The target is a KTSC domain-containing protein from Flavobacteriaceae, and the sequence studied here may be a single domain of it. The target's sequence is: MERYRNSSGNSPITHFHISDNSISVWFKDGKKNPYIYPVYEIGNYHFQQLIQRAISGKGLSSYINQNVRNDFIK

The binding site combines three kinds of surface. One target helix contributes N44, Y45, Q48, Q49, I51, Q52, R53, I55 and S56, a mostly polar face with two isoleucines set into it. Strands add F16 and I18. Loops supply E2, R3, R5, S19, D20, G57 and K58, where positive charge is prominent.

The binder is a minibinder of 92 residues, and it meets this site with its helices 1 and 4. The starting design is: SAEELALMRRQAELLLEYFGRNYKMAGGDADLEKKLKELQAIVAKVKTDPKIASSEKELDKIVDYMAKETAKAIDVAMAHEAKEAAKKKKNQ

Folding the sequences together gives this model.
């Protein structure tokens, strides 16, 4: 589990975890933490995009909301 | 703080790892190979040069640069995969 740097200071995301086939995201007041985004649901392009933003500490929440909003494991 | 410096050094290491994964996914693109060697040298300095390792300003610049280069590598890798997928459909 890695800390999300949150360089903007305004993101609700606190932590993330990257596995070979999913990325898990923790939200400050999230009811379902972790939110798990599997590559089989979002595709490899979105998977790599989530990974890059998670590691960079920028833009992860907005990318999720715009592209994969409901694509987490229920 | 020491915690923030450690986090930024960890970010640089992870960005290098994921740049490398996308370089491989791109089929060993020559321009990405040159960039990979550059980024490897940058991370080596992050680990060995105290002036860089202890500077939030320098580490923030490095992380931002490496994040942008990793984004480019993702686009190159995805374009390569799209071409390979199109070839398979055409040959079926």
């Amino acid at each position: 589990m890695e800390r999300y740097r949150n360089s903007s200071g305004n993101s609700p995301i606190t932590h993330f975890h990257i596995s070979d086939n999913s990325i898990s995201v923790w939200f400050k007041d999230g009811k379902k933490n972790p939110y798990i985004y599997p590559v089989y649901e979002i595709g490899n392009y979105h998977f790599q995009q989530l990974i890059q933003r998670a590691i960079s500490g920028k833009g992860l929440s907005s990318y999720i909301n715009q592209n994969v909003r409901n694509d987490f494991i229920k | 703080s020491a915690e923030e410096l450690a986090l930024m050094r960890r970010q640089a290491e992870l960005l290098l790892e994921y740049f490398g994964r996308n370089y491989k996914m791109a089929g060993g693109d020559a321009d990405l190979e040159k960039k990979l060697k550059e980024l490897q040298a940058i991370v080596a300095k992050v680990k060995t040069d105290p002036k860089i390792a202890s500077s939030e300003k320098e580490l923030d610049k490095i992380v931002d640069y490496m994040a942008k280069e990793t984004a480019k590598a993702i686009d190159v890798a995805m374009a390569h995969e799209a071409k390979e997928a199109a070839k398979k459909k055409k040959n079926q």

In the starting model, the binder's E3 and E4 form salt bridges with the target's R3, while D60 and D64 pair with R5 and K58. L7 lies against R3 and R5, Y18 covers I18, I51 and I55, and Q11 hydrogen-bonds to R5 and to the backbone of I55 and S56. Structures and changes in binding alike are computed by modelling; none has been measured at the bench. Each variant below is built on the best design so far and compared with it.

The first variant carries E4I, near the start of helix 1, where E4 forms a salt bridge with the target's R3. Once E4I is introduced, the predicted interaction between this binder and the target weakens. I4 makes no lasting contact, and the neighbouring Q11 gives up its hydrogen bond to the backbone of S56. Isoleucine carries no charge to offer an arginine, which probably accounts for the loss. The starting design stays in place.

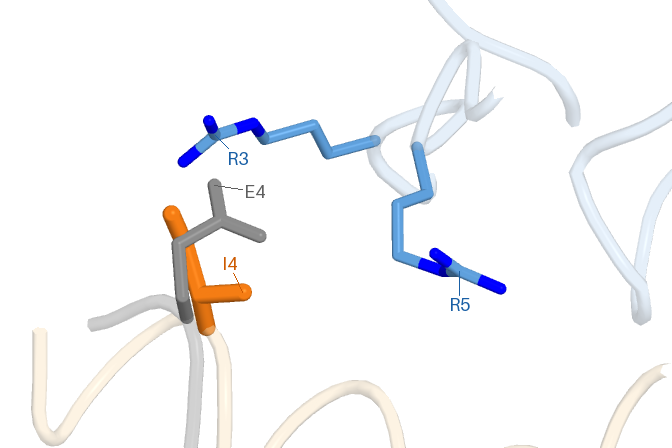
E4I in close-up, with the old side chain in gray, the new one in orange and the target's R3 and R5 in blue. These views use one predicted model apiece and draw its polar contacts as dashes; the text follows the consensus of the predictions, so the two can differ.

A71Q falls on helix 4, where the small A71 only grazes the target's Q52. Against the target, A71Q makes for a better binder, according to the prediction. Q71 reaches Q49, Q52 and R53, though lightly, and the binder's R21 now forms a salt bridge with D20, while T70 no longer rests on Q52. A longer, polar side chain plausibly suits this polar patch, but contacts this light explain the gain only in part. A71Q is kept, and later variants include it.

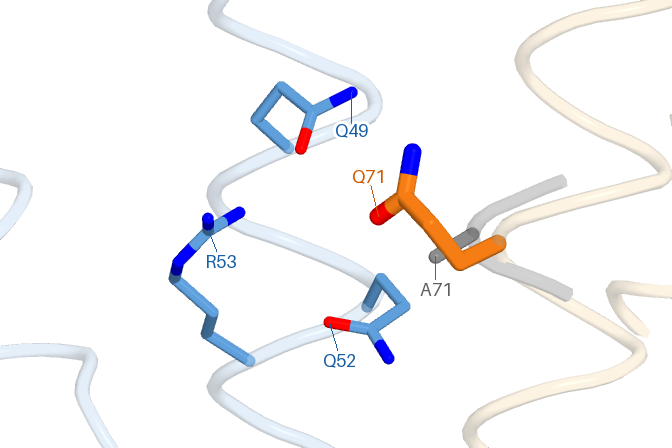
A71Q in close-up, beside the target's Q49, Q52 and R53.

The E3L/D64M variant changes both binding helices. In the best design so far, E3 has only slight contact with the target's R3, whereas D64 holds K58 through a salt bridge. The predicted consequence of E3L/D64M for complex formation with the target is a large loss. L3 finds no stable partner and M64 only brushes K58; L7 also loses its packing on R5, and R21 its salt bridge with D20. Two negative charges disappear from a positively charged area, a likely cause, but this variant cannot divide the blame between them. Neither mutation is kept.

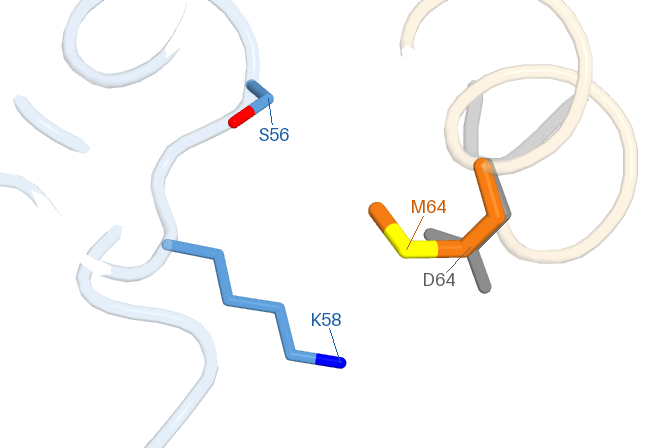
D64M in close-up, beside the target's S56 and K58.

L7K/R10L alters two helix 1 positions at once. L7 packs on the target's R3 and R5, and R10 forms a salt bridge with E2. By the model's reckoning, the L7K/R10L variant is a much weaker binder than the best design so far. K7 hydrogen-bonds to the backbone of R3 but also sets a positive charge close to that arginine, and L10 has no steady contact. Repulsion at one position and a lost salt bridge at the other could each contribute; their shares remain unknown. The best design so far is unchanged.

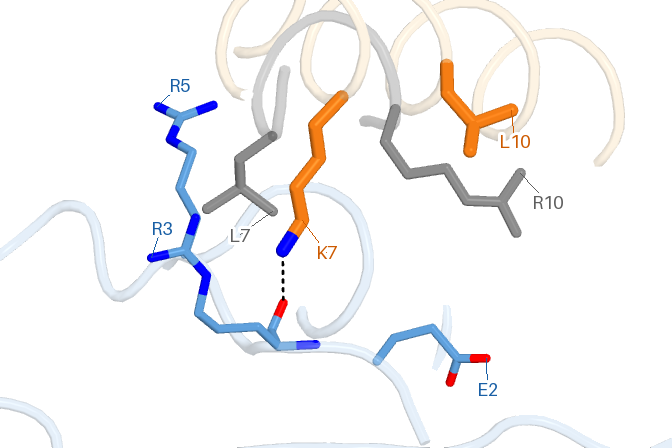
L7K and R10L in close-up, beside the target's E2, R3 and R5.

L7Q/L36Y pairs a mutation at the same helix 1 position with one on helix 2, where L36 has no steady contact with the target. L7 again starts out packed on R3 and R5. What is expected to happen to binding with L7Q/L36Y is that it goes down. Q7 hydrogen-bonds to R3, both side chain and backbone, and still packs on R5, while Y36 remains away from the target. Q11, however, loses its packing on R5 and its hydrogen bond to the backbone of S56. The new polar contacts evidently do not compensate in the model, though the part played by L36Y is unresolved. The variant is set aside.

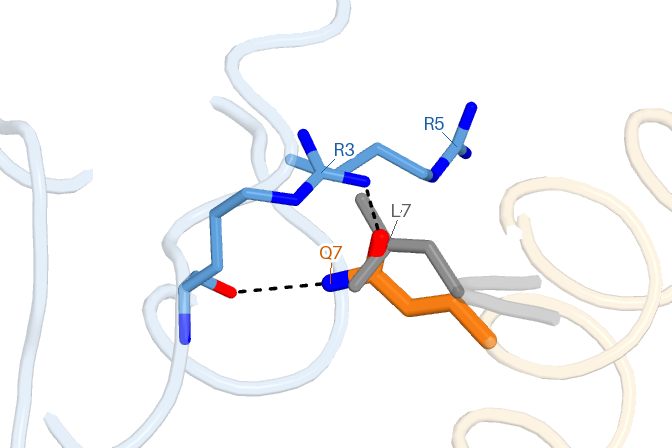
L7Q in close-up, beside the target's R3 and R5.

E3I changes E3 alone, a residue that in the best design so far lies near the target's R3 with little direct contact. Grafting E3I onto that design is predicted to loosen its grip on the target considerably. I3 touches R3 just as lightly, but L14 leaves E2, Y18 leaves I18, and R21 loses D20. The missing negative charge beside an arginine is the likeliest reason, since direct contact hardly changes. E3 therefore stays.

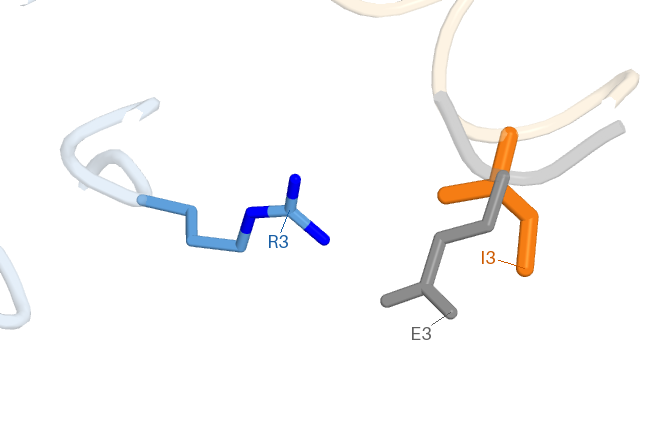
E3I in close-up, beside the target's R3.

I74P lies on helix 4, where I74 packs on the target's Q48 and Q52. Once I74P is introduced, the predicted interaction between this binder and the target weakens sharply. P74 keeps Q48 but not Q52, and the backbone hydrogen bond from A67 to Q52 disappears, although Y18 gains contacts with Q48 and Q52. Proline fits poorly within a helix, so a disturbed helix 4 is a reasonable inference. I74 is retained.

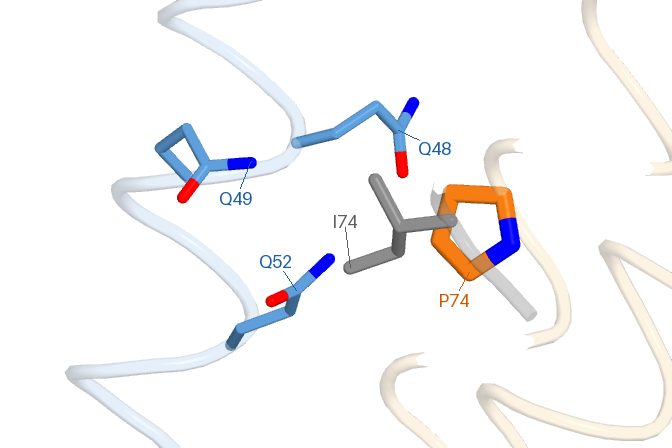
I74P in close-up, beside the target's Q48, Q49 and Q52.

D60Q is also on helix 4, at a residue that forms a salt bridge with the target's R5. Against the target, D60Q makes for a worse binder, by prediction. Q60 still hydrogen-bonds to R5, and no other contact is seen to change. What goes missing is the negative charge, which suggests that a neutral hydrogen bond is a poorer match for this arginine. D60 remains.

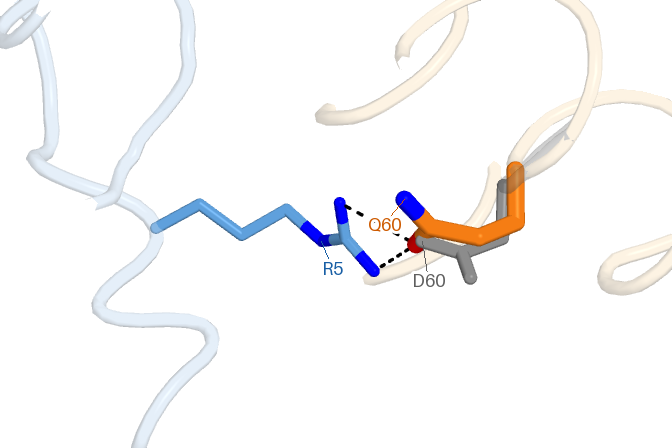
D60Q in close-up, beside the target's R5.

E4G returns to helix 1 and the salt bridge between E4 and the target's R3. The predicted consequence of E4G for complex formation with the target is a large loss. G4 has no side chain with which to reach the target, and the salt bridge between R21 and D20 goes as well. The lost charge probably matters, and glycine's flexibility may unsettle the helix further. The best design so far keeps E4.

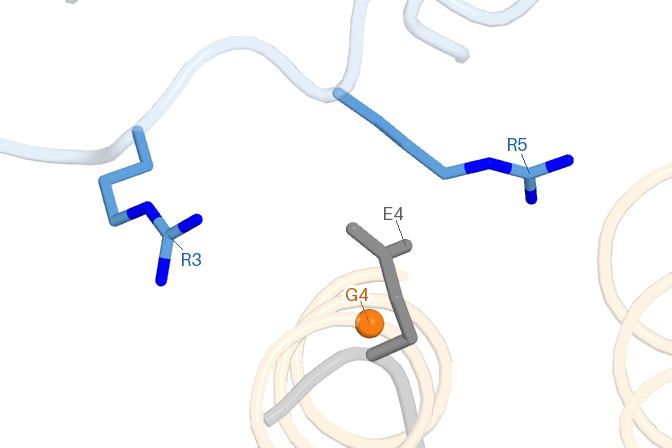
E4G in close-up, beside the target's R3 and R5.

V63P changes a helix 4 residue that sits lightly against the target's R5 and S56. By the model's reckoning, the V63P variant is a much weaker binder than the best design so far. P63 still grazes R5 but not S56, and Q71 even gains a hydrogen bond to Q49. These contacts do not explain so large a drop; proline's tendency to disrupt helices may. V63 is kept.

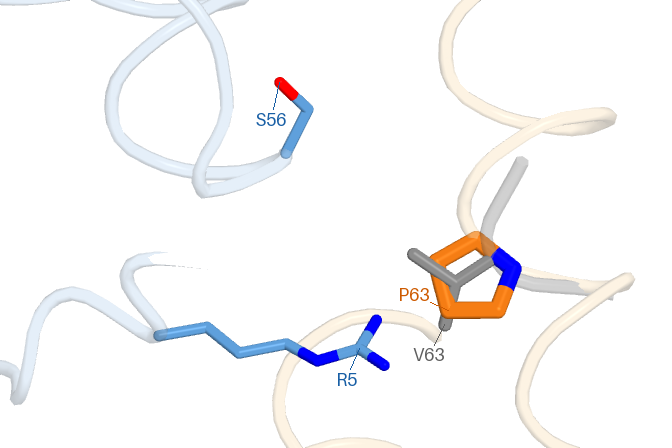
V63P in close-up, beside the target's R5 and S56.

L7M exchanges one nonpolar side chain for another at the position that packs on the target's R3 and R5. What is expected to happen to binding with L7M is that it goes down. M7 packs on the same two arginines, while Q11 shifts, losing R5 and the backbone of S56 but packing on I55. The direct contacts of residue 7 do not explain the result; the altered placement of Q11, also seen with L7K/R10L and L7Q/L36Y, may be involved. L7 stays.

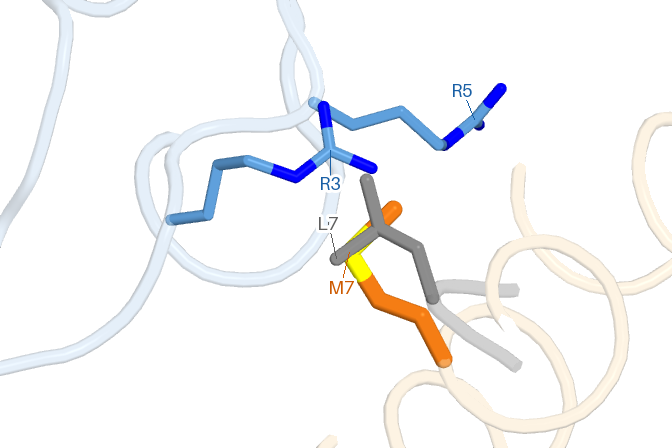
L7M in close-up, beside the target's R3 and R5.

E4N replaces the same glutamate, with its salt bridge to the target's R3, by a polar but neutral residue. Grafting E4N onto the best design so far is predicted to loosen its grip on the target. N4 merely grazes R5. As with isoleucine and glycine, the negative charge is gone, and polarity alone does not seem to replace it. The mutation is not carried forward.

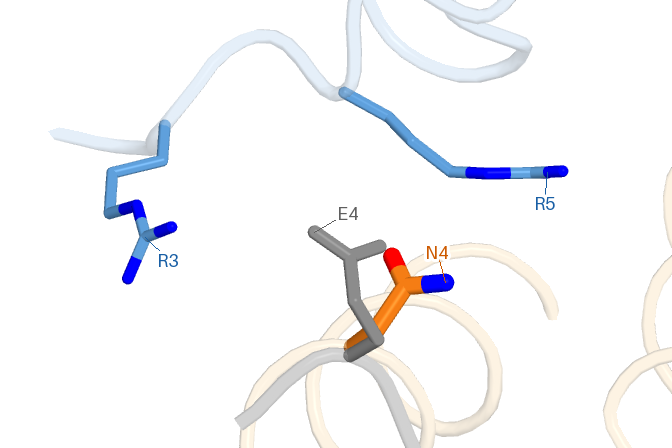
E4N in close-up, beside the target's R3 and R5.

A12V/L15F makes two helix 1 changes. A12 has no steady contact with the target, and L15 packs on I55. Once A12V/L15F is introduced, the predicted interaction between this binder and the target strengthens. F15 packs on S56 as well as I55, T70 regains Q52, and V12 still makes no steady contact. The larger aromatic side chain probably covers more of the surface, but A12V may also help, and the two are not separated. Both are kept alongside A71Q.

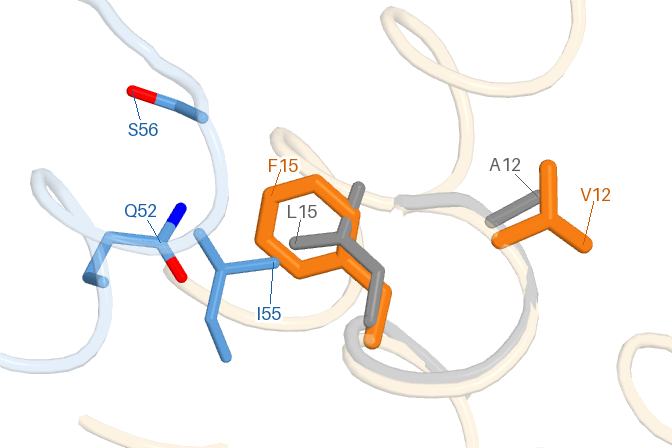
L15F and A12V in close-up, beside the target's Q52, I55 and S56.

Y18L/Q71D combines a helix 1 mutation with one on helix 4. Y18 packs on the target's I18, I51 and I55, and Q71 lies lightly against Q49 and Q52. Against the target, Y18L/Q71D makes for a worse binder, by prediction. L18 exchanges I18 for Q52, and D71 hydrogen-bonds to Q52, but the salt bridges from R21 to D20 and from D64 to K58 are lost. Leucine is smaller than tyrosine and lacks its ring, a possible reason, though the pair leaves the shares open. Neither change is adopted.

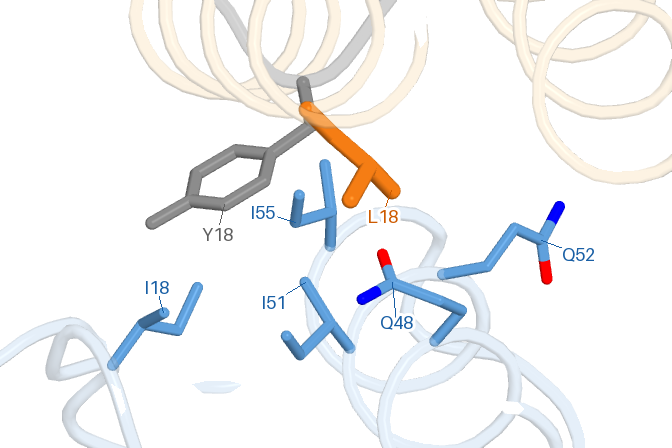
Y18L in close-up, beside the target's I18, Q48, I51, Q52 and I55.

Y18L now stands alone, with Y18 again starting from I18, I51 and I55 of the target. The predicted consequence of Y18L for complex formation with the target is a loss. L18 packs on I51, Q52 and I55, while Q11 leaves R5, D64 loses K58 and T70 leaves Q52. Losing the tyrosine is thus enough to weaken the modelled complex, perhaps because leucine covers less surface. What Q71D adds remains unclear. Y18 is retained.

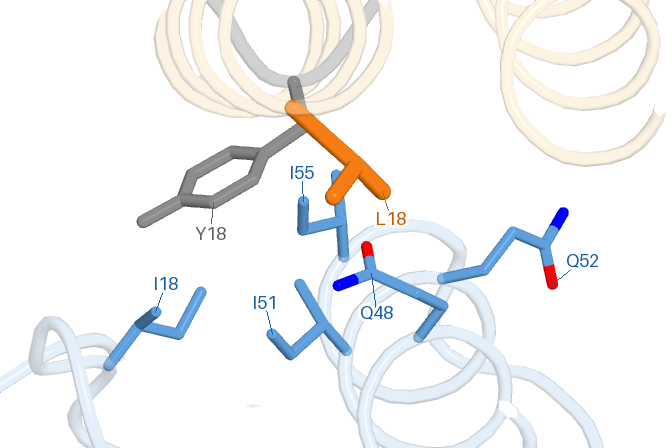
Y18L, made alone, in close-up beside the target's I18, Q48, I51, Q52 and I55.

N22L concerns a helix 1 residue that hydrogen-bonds to the target's Q48. By the model's reckoning, the N22L variant is a stronger binder than the best design so far. L22 only skims Q48, but Y18 now hydrogen-bonds to that residue's side chain and backbone and packs on Q52, giving up I18; T70 also leaves Q52. The tyrosine's new polar contacts plausibly outweigh the lost asparagine bond. N22L joins the design.

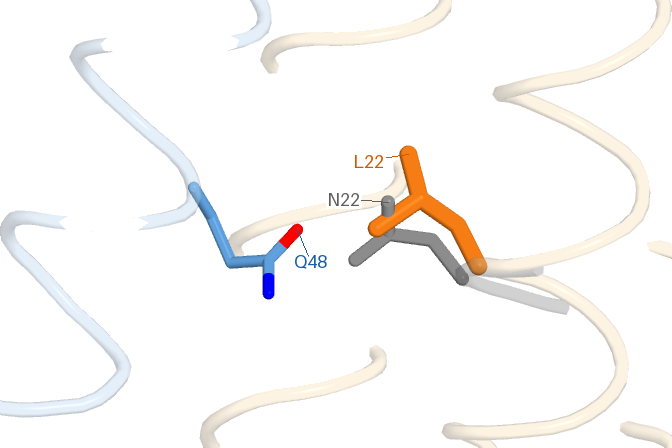
N22L in close-up, beside the target's Q48.

The best design overall therefore carries A71Q, A12V, L15F and N22L, and is predicted to bind far better than the starting design, with a confidently modelled interface. Its sequence is: SAEELALMRRQVELFLEYFGRLYKMAGGDADLEKKLKELQAIVAKVKTDPKIASSEKELDKIVDYMAKETQKAIDVAMAHEAKEAAKKKKNQ

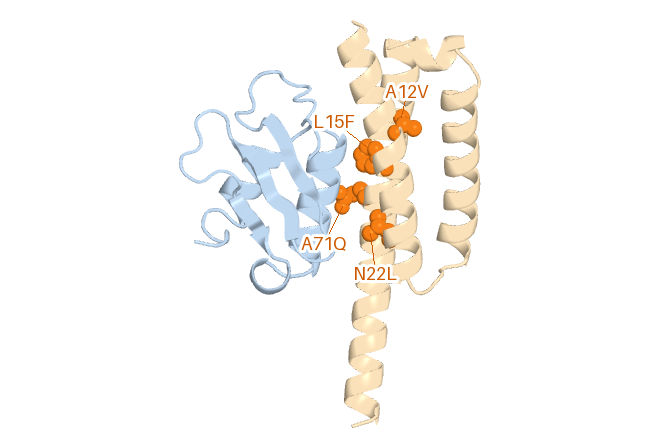
The whole final complex, with the target in pale blue, the binder in pale orange and the side chains that differ from the start as orange spheres.

The predictions favor a binder that answers the target's R3 and R5 with negative charge. E3, E4 and D60 each weaken the modelled complex when neutralized alone, even where a hydrogen bond survives. D64, facing K58, probably belongs with them, but it was changed only together with E3. R10 opposite E2 is likewise untested by itself. At position 7, leucine is favored over methionine, and the variants containing lysine or glutamine there also fare worse, though each has a second mutation.

Around I51, I55 and Q48, position 18 wants tyrosine, which can both cover nonpolar surface and hydrogen-bond to Q48. Phenylalanine at position 15 appears to suit I55 and S56, with the caveat that it arrived with A12V. Leucine is favored at position 22, where a direct hydrogen bond proves dispensable in the model. On helix 4, glutamine at position 71 suits the polar surface around Q49 and Q52, and I74 should keep packing on Q48 and Q52. What the predictions advise against is removing negative charge near the arginines, trimming the tyrosine, and placing proline at positions 63 or 74 of helix 4.